User: Which surface of this Finegoldia glutaredoxin does the nanobody cover? Here are the starting sequences.

Target: MFEINVYTTNDDPLYDKTIKCIKDVLGEEDFNTYVRVLNIAKNEVSKEFLLENKINCVPVVRCNNYLVVGYDPEKIEKYINKGFDEYMQSKK

Nanobody: DVQLVESGGGLVQPGGSLRLSCAASESSFSTLIMAWYRQGPGEQRELVAVINHRGYAAYADSVKGRFTISRDNAKNMVYLLMSNLRPEDTAVYYCNRLDMGPWGQGTQVTVSS

Co-folded model of the target and the binder:
């Protein structure tokens, strides 16, 4: 299933801007359908994923194998689009 | 939920072209990621093309360069322009939201000499 993951914490000061950026790219209904918000303070698997990728900060926007570390609205749209391309290739 | 009606299928020669249409019943369509799928005889349904609400499109490798997905949000329509058709493109074609159901009847495309 296609999905976008947002790794964050309770006190992530860039969270609201990041969510607004993703909603601009997807629209509100598709945000609710495809986006998963993962609080790494409460989710061990999500925390381990960031550590394995040597990422030590939030937010992180993940679409398929593409990661945006920190707030970068141009990369967010670009990597969501690249994630769509990769998703199409991974479907068999 | 949005009702979706596929049309435009038919019998076509190898190398020919068809344009499929997907009509949506509601204006919320303009904000949704939409996709075309197909299911050949005895095969699983496969994702063929996707288009986001801003018009960015992506394709399966098997159709890249031959098929074009497009949309007209004012008319609540999604299209699939299929060119250089091959017998292996024979399938029932469906439109829907990405990775969502339920499925309509679809429209049959048959590529045969």

Advisor: It covers a largely helical face, where the target's Tyr34, Phe84, Tyr87 and Met88 offer hydrophobic surface among the acidic Glu29, Asp30, Glu77 and Asp85. All structures and binding effects here are computed, not measured. Numbering runs sequentially along each chain, without an antibody scheme. Edited residues always belong to the binder, and the partners they touch belong to the target.

User: The first step combines Tyr56Glu, Ala58Ser and Arg97Lys. Tyr56 lies against Asn81 and hydrogen-bonds to Asp85, while Ala58 grazes Phe84, Asp85 and Met88. Arg97 forms salt bridges with Glu29 and Asp30 and a hydrogen bond with Thr33. Is predicted binding lower or higher?

Advisor: Far lower, and no reliable pose emerges. Glutamate beside Asp85 may be repelled, and lysine may not reproduce arginine's broad hydrogen bonding, but the edits cannot be judged separately. The starting design remains the current lead.

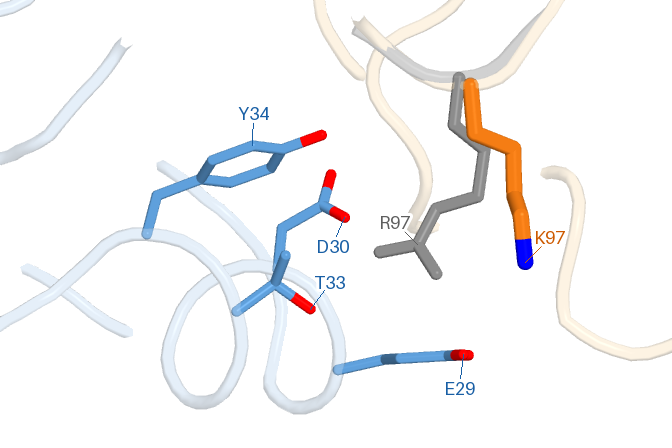
Arg97Lys is overlaid on the earlier pose near Glu29, Asp30 and Thr33, with the old side chain gray, the new one orange and target residues blue. Each close-up shows one of several predicted models, with close polar atoms joined by dashes; some don't hold up in repeat predictions, and the text doesn't count them.

User: Arg97Leu alone replaces that CDR3 partner of Glu29, Asp30 and Thr33. Is it a predicted improvement or regression?

Advisor: A large regression, with no dependable placement on the target. Leucine offers neither charge nor side-chain hydrogen bonds, which probably leaves the acidic pair without a partner.

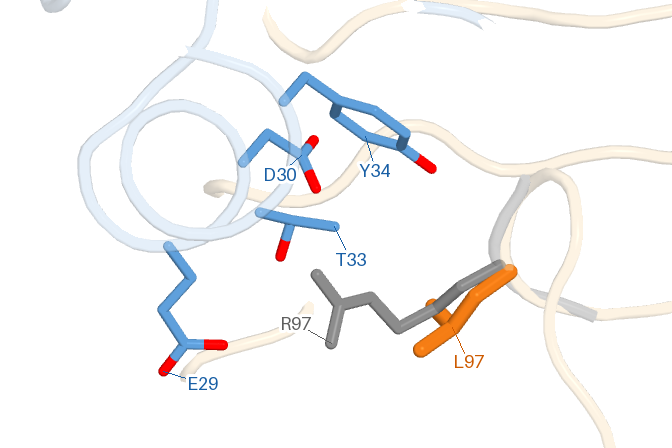
Arg97Leu is shown with the target's Glu29, Asp30, Thr33 and Tyr34.

User: In CDR2, His53 rests on Val25 and Leu26 and hydrogen-bonds to Val25's backbone. If I introduce His53Lys, does predicted binding go down?

Advisor: No, it goes up, making this the current lead. Lys53 hydrogen-bonds to the backbone of Lys23 and Asp24 and lies along Asp24 through Gly27. Its flexible, positive side chain likely suits the exposed carbonyls at this helix end. CDR3 also shifts, with Arg97 losing its bond to Thr33 and Asp99 gaining one to Tyr34.

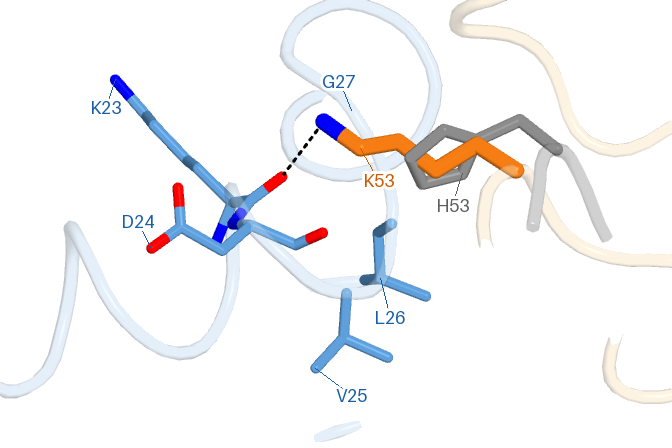
His53Lys is shown beside the target stretch from Lys23 to Gly27.

User: Leu98 in CDR3 touches Tyr34, Phe84 and Tyr87, and its backbone hydrogen-bonds to Tyr34. Is predicted binding lower or higher after Leu98Phe?

Advisor: Essentially the same, so the lead keeps leucine. Phe98 preserves those contacts and reaches Phe2, but the Lys53 bond to Lys23 and the Asp99 bond to Tyr34 disappear. The gains and losses may cancel.

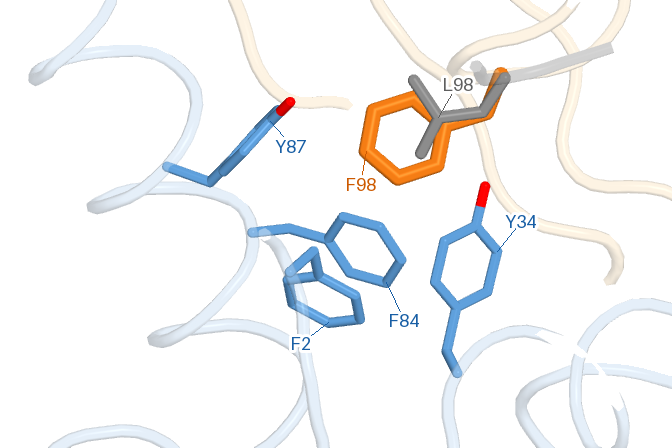
Leu98Phe is shown among the target's Phe2, Tyr34, Phe84 and Tyr87.

User: Next come Ile33Lys, Lys53Arg, Tyr56Ile and Leu98Glu together. Ile33 in CDR1 touches Asp30, Tyr34 and Phe84. Lys53 holds the helix end, Tyr56 meets Asn81 and Asp85, and Leu98 sits in the aromatic patch. Do the predictions show improvement or regression?

Advisor: A large regression, without a trustworthy pose. Placing charges at positions 33 and 98 against hydrophobic surface is a plausible cause, though no single edit can be blamed.

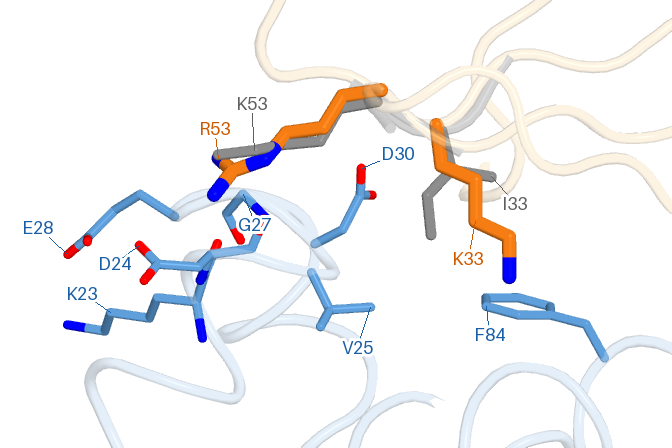
Lys53Arg and Ile33Lys are overlaid on the earlier pose near the target's Lys23, Asp24, Asp30 and Phe84.

User: Leu32 leans on Glu29, Tyr56 on Asn81 and Asp85, and Leu98 on the aromatics. With Leu32Met, Tyr56His and Leu98Tyr, does predicted binding go down?

Advisor: Yes, sharply, and the complex cannot be modelled with confidence. Since phenylalanine fits at 98, a ring alone is unlikely to be the trouble. Tyrosine's extra hydroxyl or histidine's shorter reach might be, but the cause is unresolved.

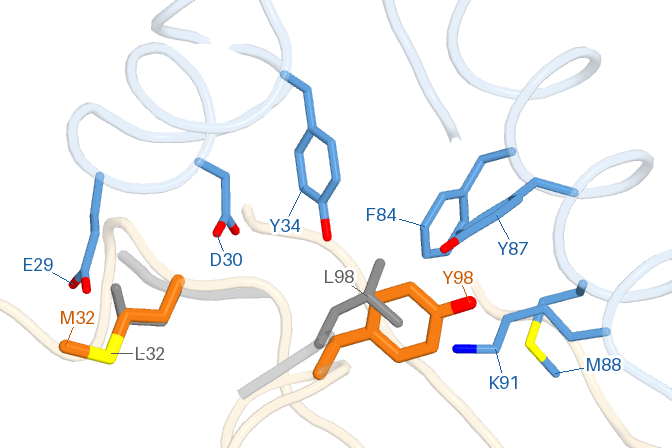
Leu98Tyr and Leu32Met are shown with the target's Glu29, Tyr34, Phe84 and Tyr87.

User: Arg54 in CDR2 touches Val25 and forms a salt bridge with Glu77. Is predicted binding lower or higher after Arg54Ser?

Advisor: Lower, so arginine stays. Ser54 only skims those residues. The binder's Asn52 picks up Asn81 and Phe84, but in this design that apparently does not make up for the lost bridge.

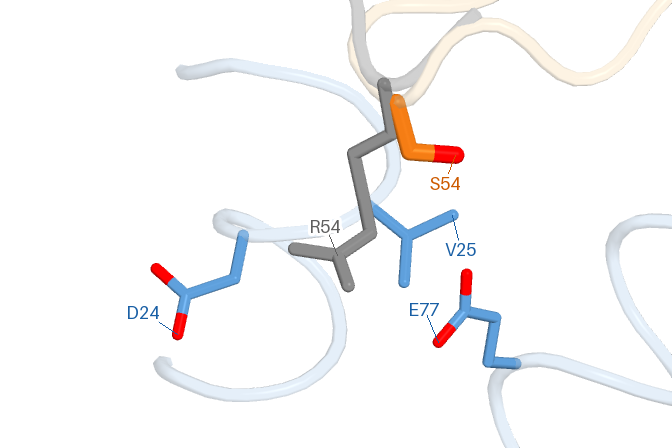
Arg54Ser is shown with the target's Asp24, Val25 and Glu77.

User: In the current lead, Arg97 has a salt bridge with Asp30. Is Arg97Ser a predicted improvement or regression?

Advisor: A large regression, leaving the binding pose uncertain. Small, polar serine fares as poorly as hydrophobic leucine, suggesting that this site needs arginine's charge and reach.

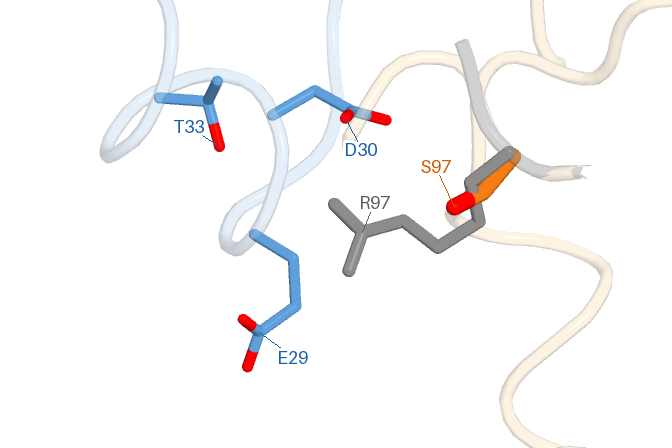
Arg97Ser is overlaid on the earlier pose beside the target's Glu29, Asp30 and Thr33.

User: Ala58 in CDR2 sits against Phe84. If I introduce Ala58Phe, does predicted binding go down?

Advisor: Yes, it drops. Phe58 reaches Asn81, Phe84, Asp85 and Met88, but Tyr56 loses Asn81, and Lys53 no longer lies against Asp24 and Val25. The bulky ring probably gains its contacts by displacing the rest of the loop.

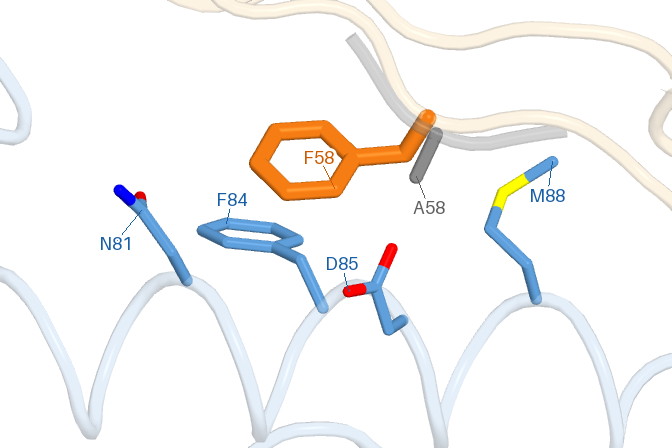
Ala58Phe is shown with the target's Asn81, Phe84, Asp85 and Met88.

User: This step combines Leu98Phe, Asp99Leu and Met100Gln. Leu98 occupies the aromatic patch, Asp99 hydrogen-bonds to Tyr34 and Tyr87, and Met100 brushes Thr33. Is predicted binding lower or higher?

Advisor: Higher, and all three enter the current lead. Phe98 adds Phe2, Leu99 rests on Tyr87, and Gln100 lies loosely near Thr33 and Tyr34. Leucine may suit this aromatic surface better than a charge that is costly to strip of water. Leu98Phe alone makes no clear difference, so the gain seems to need one or both of its companions.

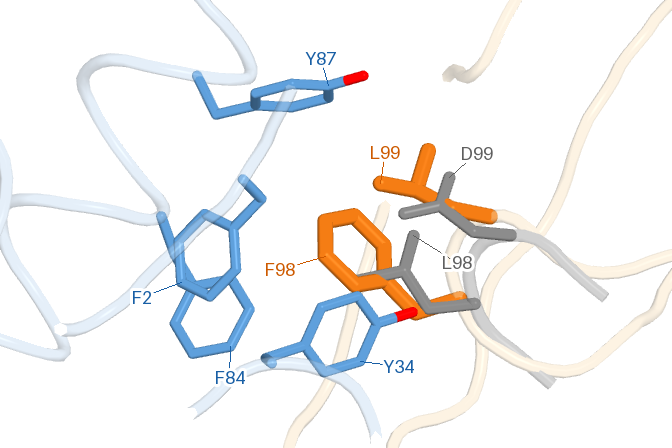
Leu98Phe and Asp99Leu are shown with the target's Phe2, Tyr34, Phe84 and Tyr87.

User: Ala58 now touches Phe84, Asp85 and Met88. Is Ala58Asn a predicted improvement or regression?

Advisor: A large regression, with no convincing pose. As with phenylalanine, room may be short, and a polar amide could be awkward to bury against Phe84 and Met88.

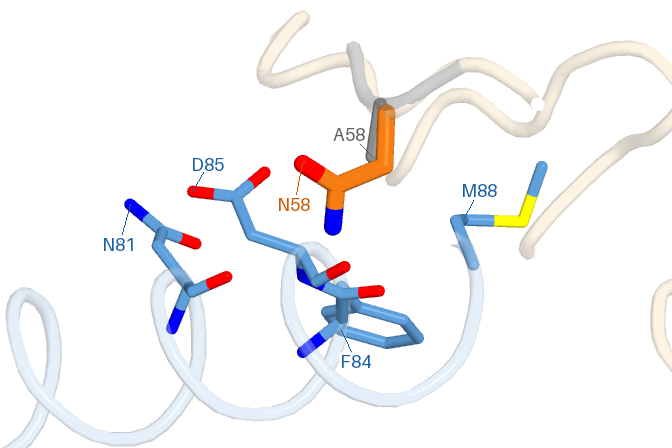
Ala58Asn is overlaid on the earlier pose near the target's Phe84, Asp85 and Met88.

User: Its neighbor Ala57 has only marginal contact with Asp85. With Ala57Thr, does predicted binding go down?

Advisor: No, it holds steady, and the lead is unchanged. Thr57 is just as peripheral, which probably explains the tolerance.

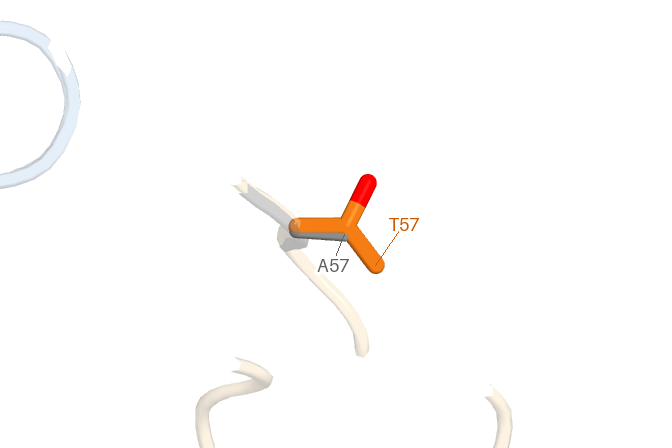
Ala57Thr is shown with no target residue near enough to draw.

User: Asn52 in CDR2 only grazes Val25 and Asn81. Is predicted binding lower or higher after Asn52Leu?

Advisor: Higher, so Leu52 joins the current lead. It settles against Phe84, as does the binder's Val50, although some contacts with Val25 and Tyr34 fade. Replacing a loosely engaged amide with a hydrophobic side chain likely covers Phe84's ring better.

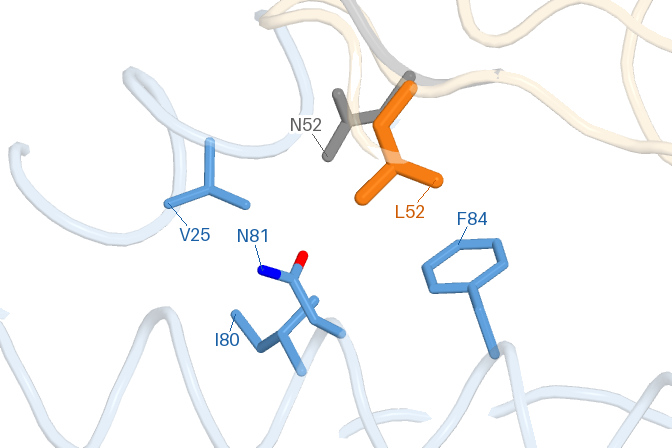
Asn52Leu is shown with the target's Val25, Ile80, Asn81 and Phe84.

User: Arg54 still forms its salt bridge with Glu77. On this lead, is Arg54Ser a predicted improvement or regression?

Advisor: Neither; it performs on par, and arginine stays. This time Ser54 nestles against Val25, and the backbones of Lys53 and Ser54 both hydrogen-bond to Val25's backbone. Those bonds may offset the lost bridge, so the cost of an edit can depend on its surroundings.

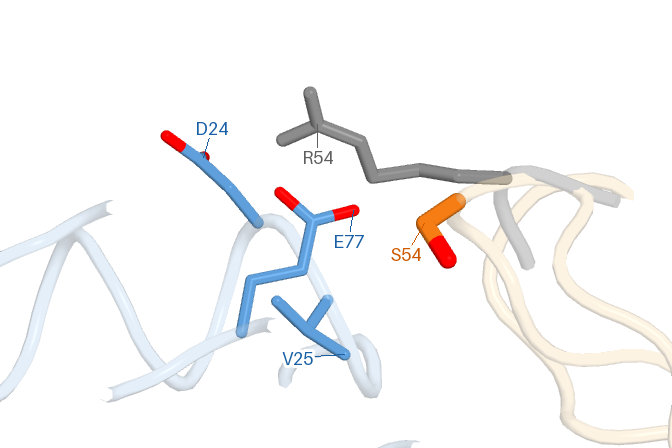
Arg54Ser is shown beside the target's Asp24, Val25 and Glu77.

User: Thr31 in CDR1 sits at the fringe of Leu26, Gly27 and Asp30. If I introduce Thr31Glu, does predicted binding go down?

Advisor: No, it stays about level, and the edit is not carried forward. Glu31 hardly engages them either, so its charge probably remains in solvent.

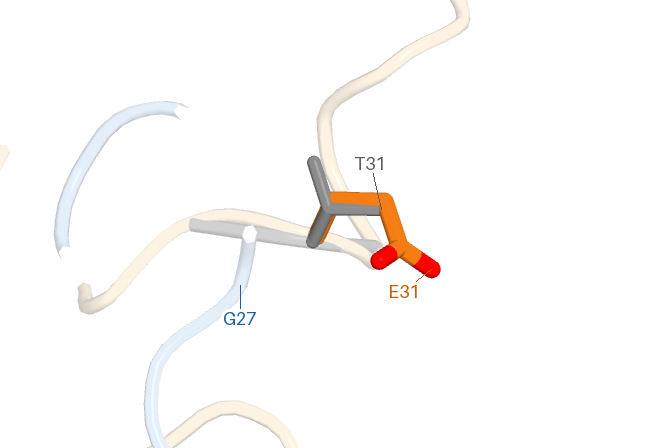
Thr31Glu is shown near the target's Gly27.

User: Now take Lys53Arg, Arg54Ser, Tyr56Phe and Leu99Met. Lys53 bonds to the backbone of Lys23 and Asp24, Arg54 pairs with Glu77, Tyr56 bonds to Asp85, and Leu99 touches Tyr87. Is predicted binding lower or higher?

Advisor: Lower. Arg53 keeps the backbone bonds and Met99 adds Tyr34, but Ser54 loses the bridge without gaining bonds to Val25. Phe56 still lies against Asn81 and Asp85, yet lacks the hydroxyl to bond with Asp85, and Gln100 loses a hydrogen bond it has formed with Tyr34. These polar losses may together explain the decline.

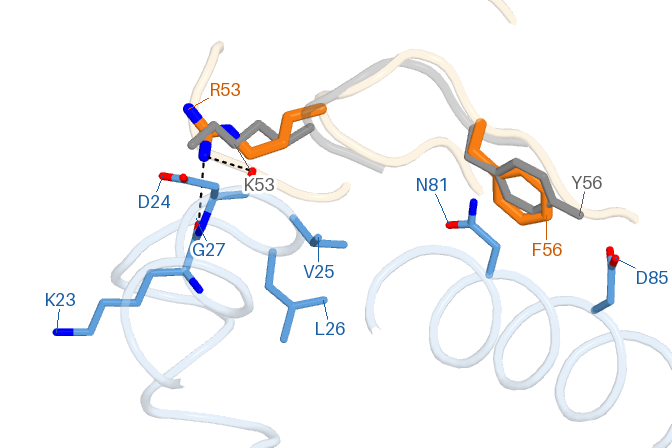
Lys53Arg and Tyr56Phe are shown with the target's Lys23 to Gly27, Asn81 and Asp85.

User: What about Phe29Val, Arg54Ser, Ala57Thr and Ala58Ser? The binder's Phe29 has no lasting target contact, Arg54 pairs with Glu77, Ala57 skims Asp85, and Ala58 touches Phe84, Asp85 and Met88. Is this a predicted improvement or regression?

Advisor: An improvement, and all four pass into the current lead. Ser58 hydrogen-bonds to Asp85, while Lys53 and Ser54 make backbone bonds with Val25. Val29 and Thr57 remain largely uninvolved. Arg54Ser and Ala57Thr are each about neutral alone on the preceding lead, so a small hydroxyl at 58 is an attractive explanation, but no variant isolates it, and Phe29Val could act indirectly.

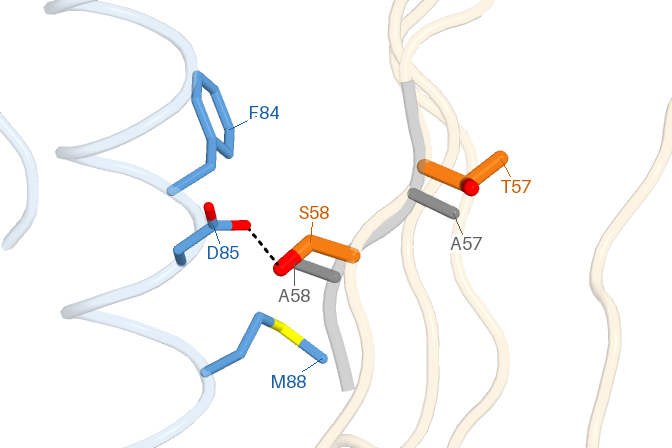
Ala58Ser and Ala57Thr are shown with the target's Phe84, Asp85 and Met88.

User: Ser58 bonds to Asp85, Phe98 touches Phe2, Tyr34, Phe84 and Tyr87, and Gln100 bonds to Tyr34. With Ser58Thr, Phe98Ile and Gln100Val, does predicted binding go down?

Advisor: Yes, it drops, so the lead stands. Thr58 keeps the Asp85 bond and adds Phe84 and Met88. However, Ile98 touches only Tyr34, Val100 has no stable partner, and Leu99 slips from Tyr87. The weakened CDR3 hold on the aromatic patch is the likelier cause.

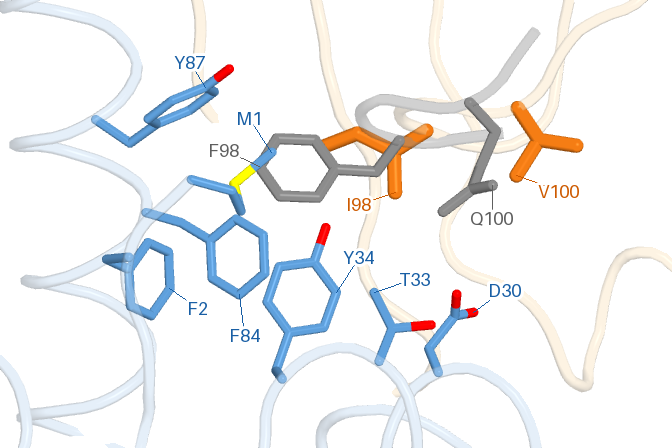
Phe98Ile and Gln100Val are shown with the target's Phe2, Tyr34, Phe84 and Tyr87.

User: Which design is best overall?

Advisor: The one carrying Phe29Val, Asn52Leu, His53Lys, Arg54Ser, Ala57Thr, Ala58Ser, Leu98Phe, Asp99Leu and Met100Gln. It is predicted to bind far better than the start, with a confidently modelled interface.

Final nanobody: DVQLVESGGGLVQPGGSLRLSCAASESSVSTLIMAWYRQGPGEQRELVAVILKSGYTSYADSVKGRFTISRDNAKNMVYLLMSNLRPEDTAVYYCNRFLQGPWGQGTQVTVSS

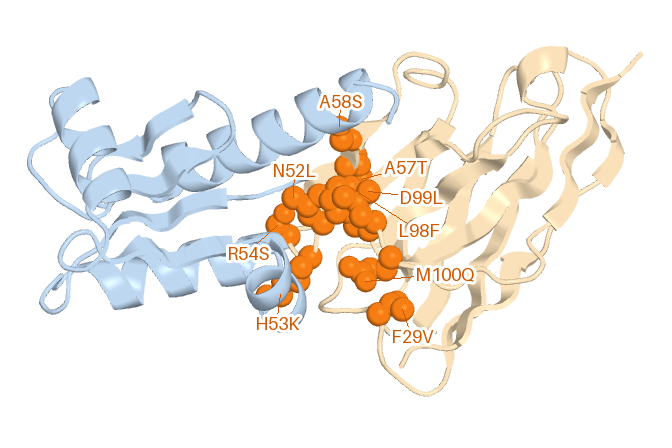
The final complex shows the target in pale blue, the binder in pale orange and the side chains that differ from the start as orange spheres.

User: What does this target want from a binder?

Advisor: The predictions favor arginine at binder position 97, facing the target's Glu29 and Asp30, and hydrophobic cover for its aromatic face. The binder's Ile33 and Leu52 meet Phe84, Phe98 spans the aromatics, Leu99 rests on Tyr87, and framework Leu47 and CDR2 Val50 cover Met88.

Around that core, they favor Lys53 at the helix end near the target's Val25, with Tyr56 and a small Ser58 hydrogen-bonding to Asp85. Position 54 can use arginine to reach Glu77, or serine when the loop makes backbone bonds with Val25. Positions 31 and 57 tolerate the edits tried.

The predictions argue against replacing Arg97 or putting phenylalanine or asparagine at 58. Removing Tyr56, placing charges at 33 and 98, or using tyrosine or isoleucine at 98 also looks unfavorable, though that evidence comes only from combined edits.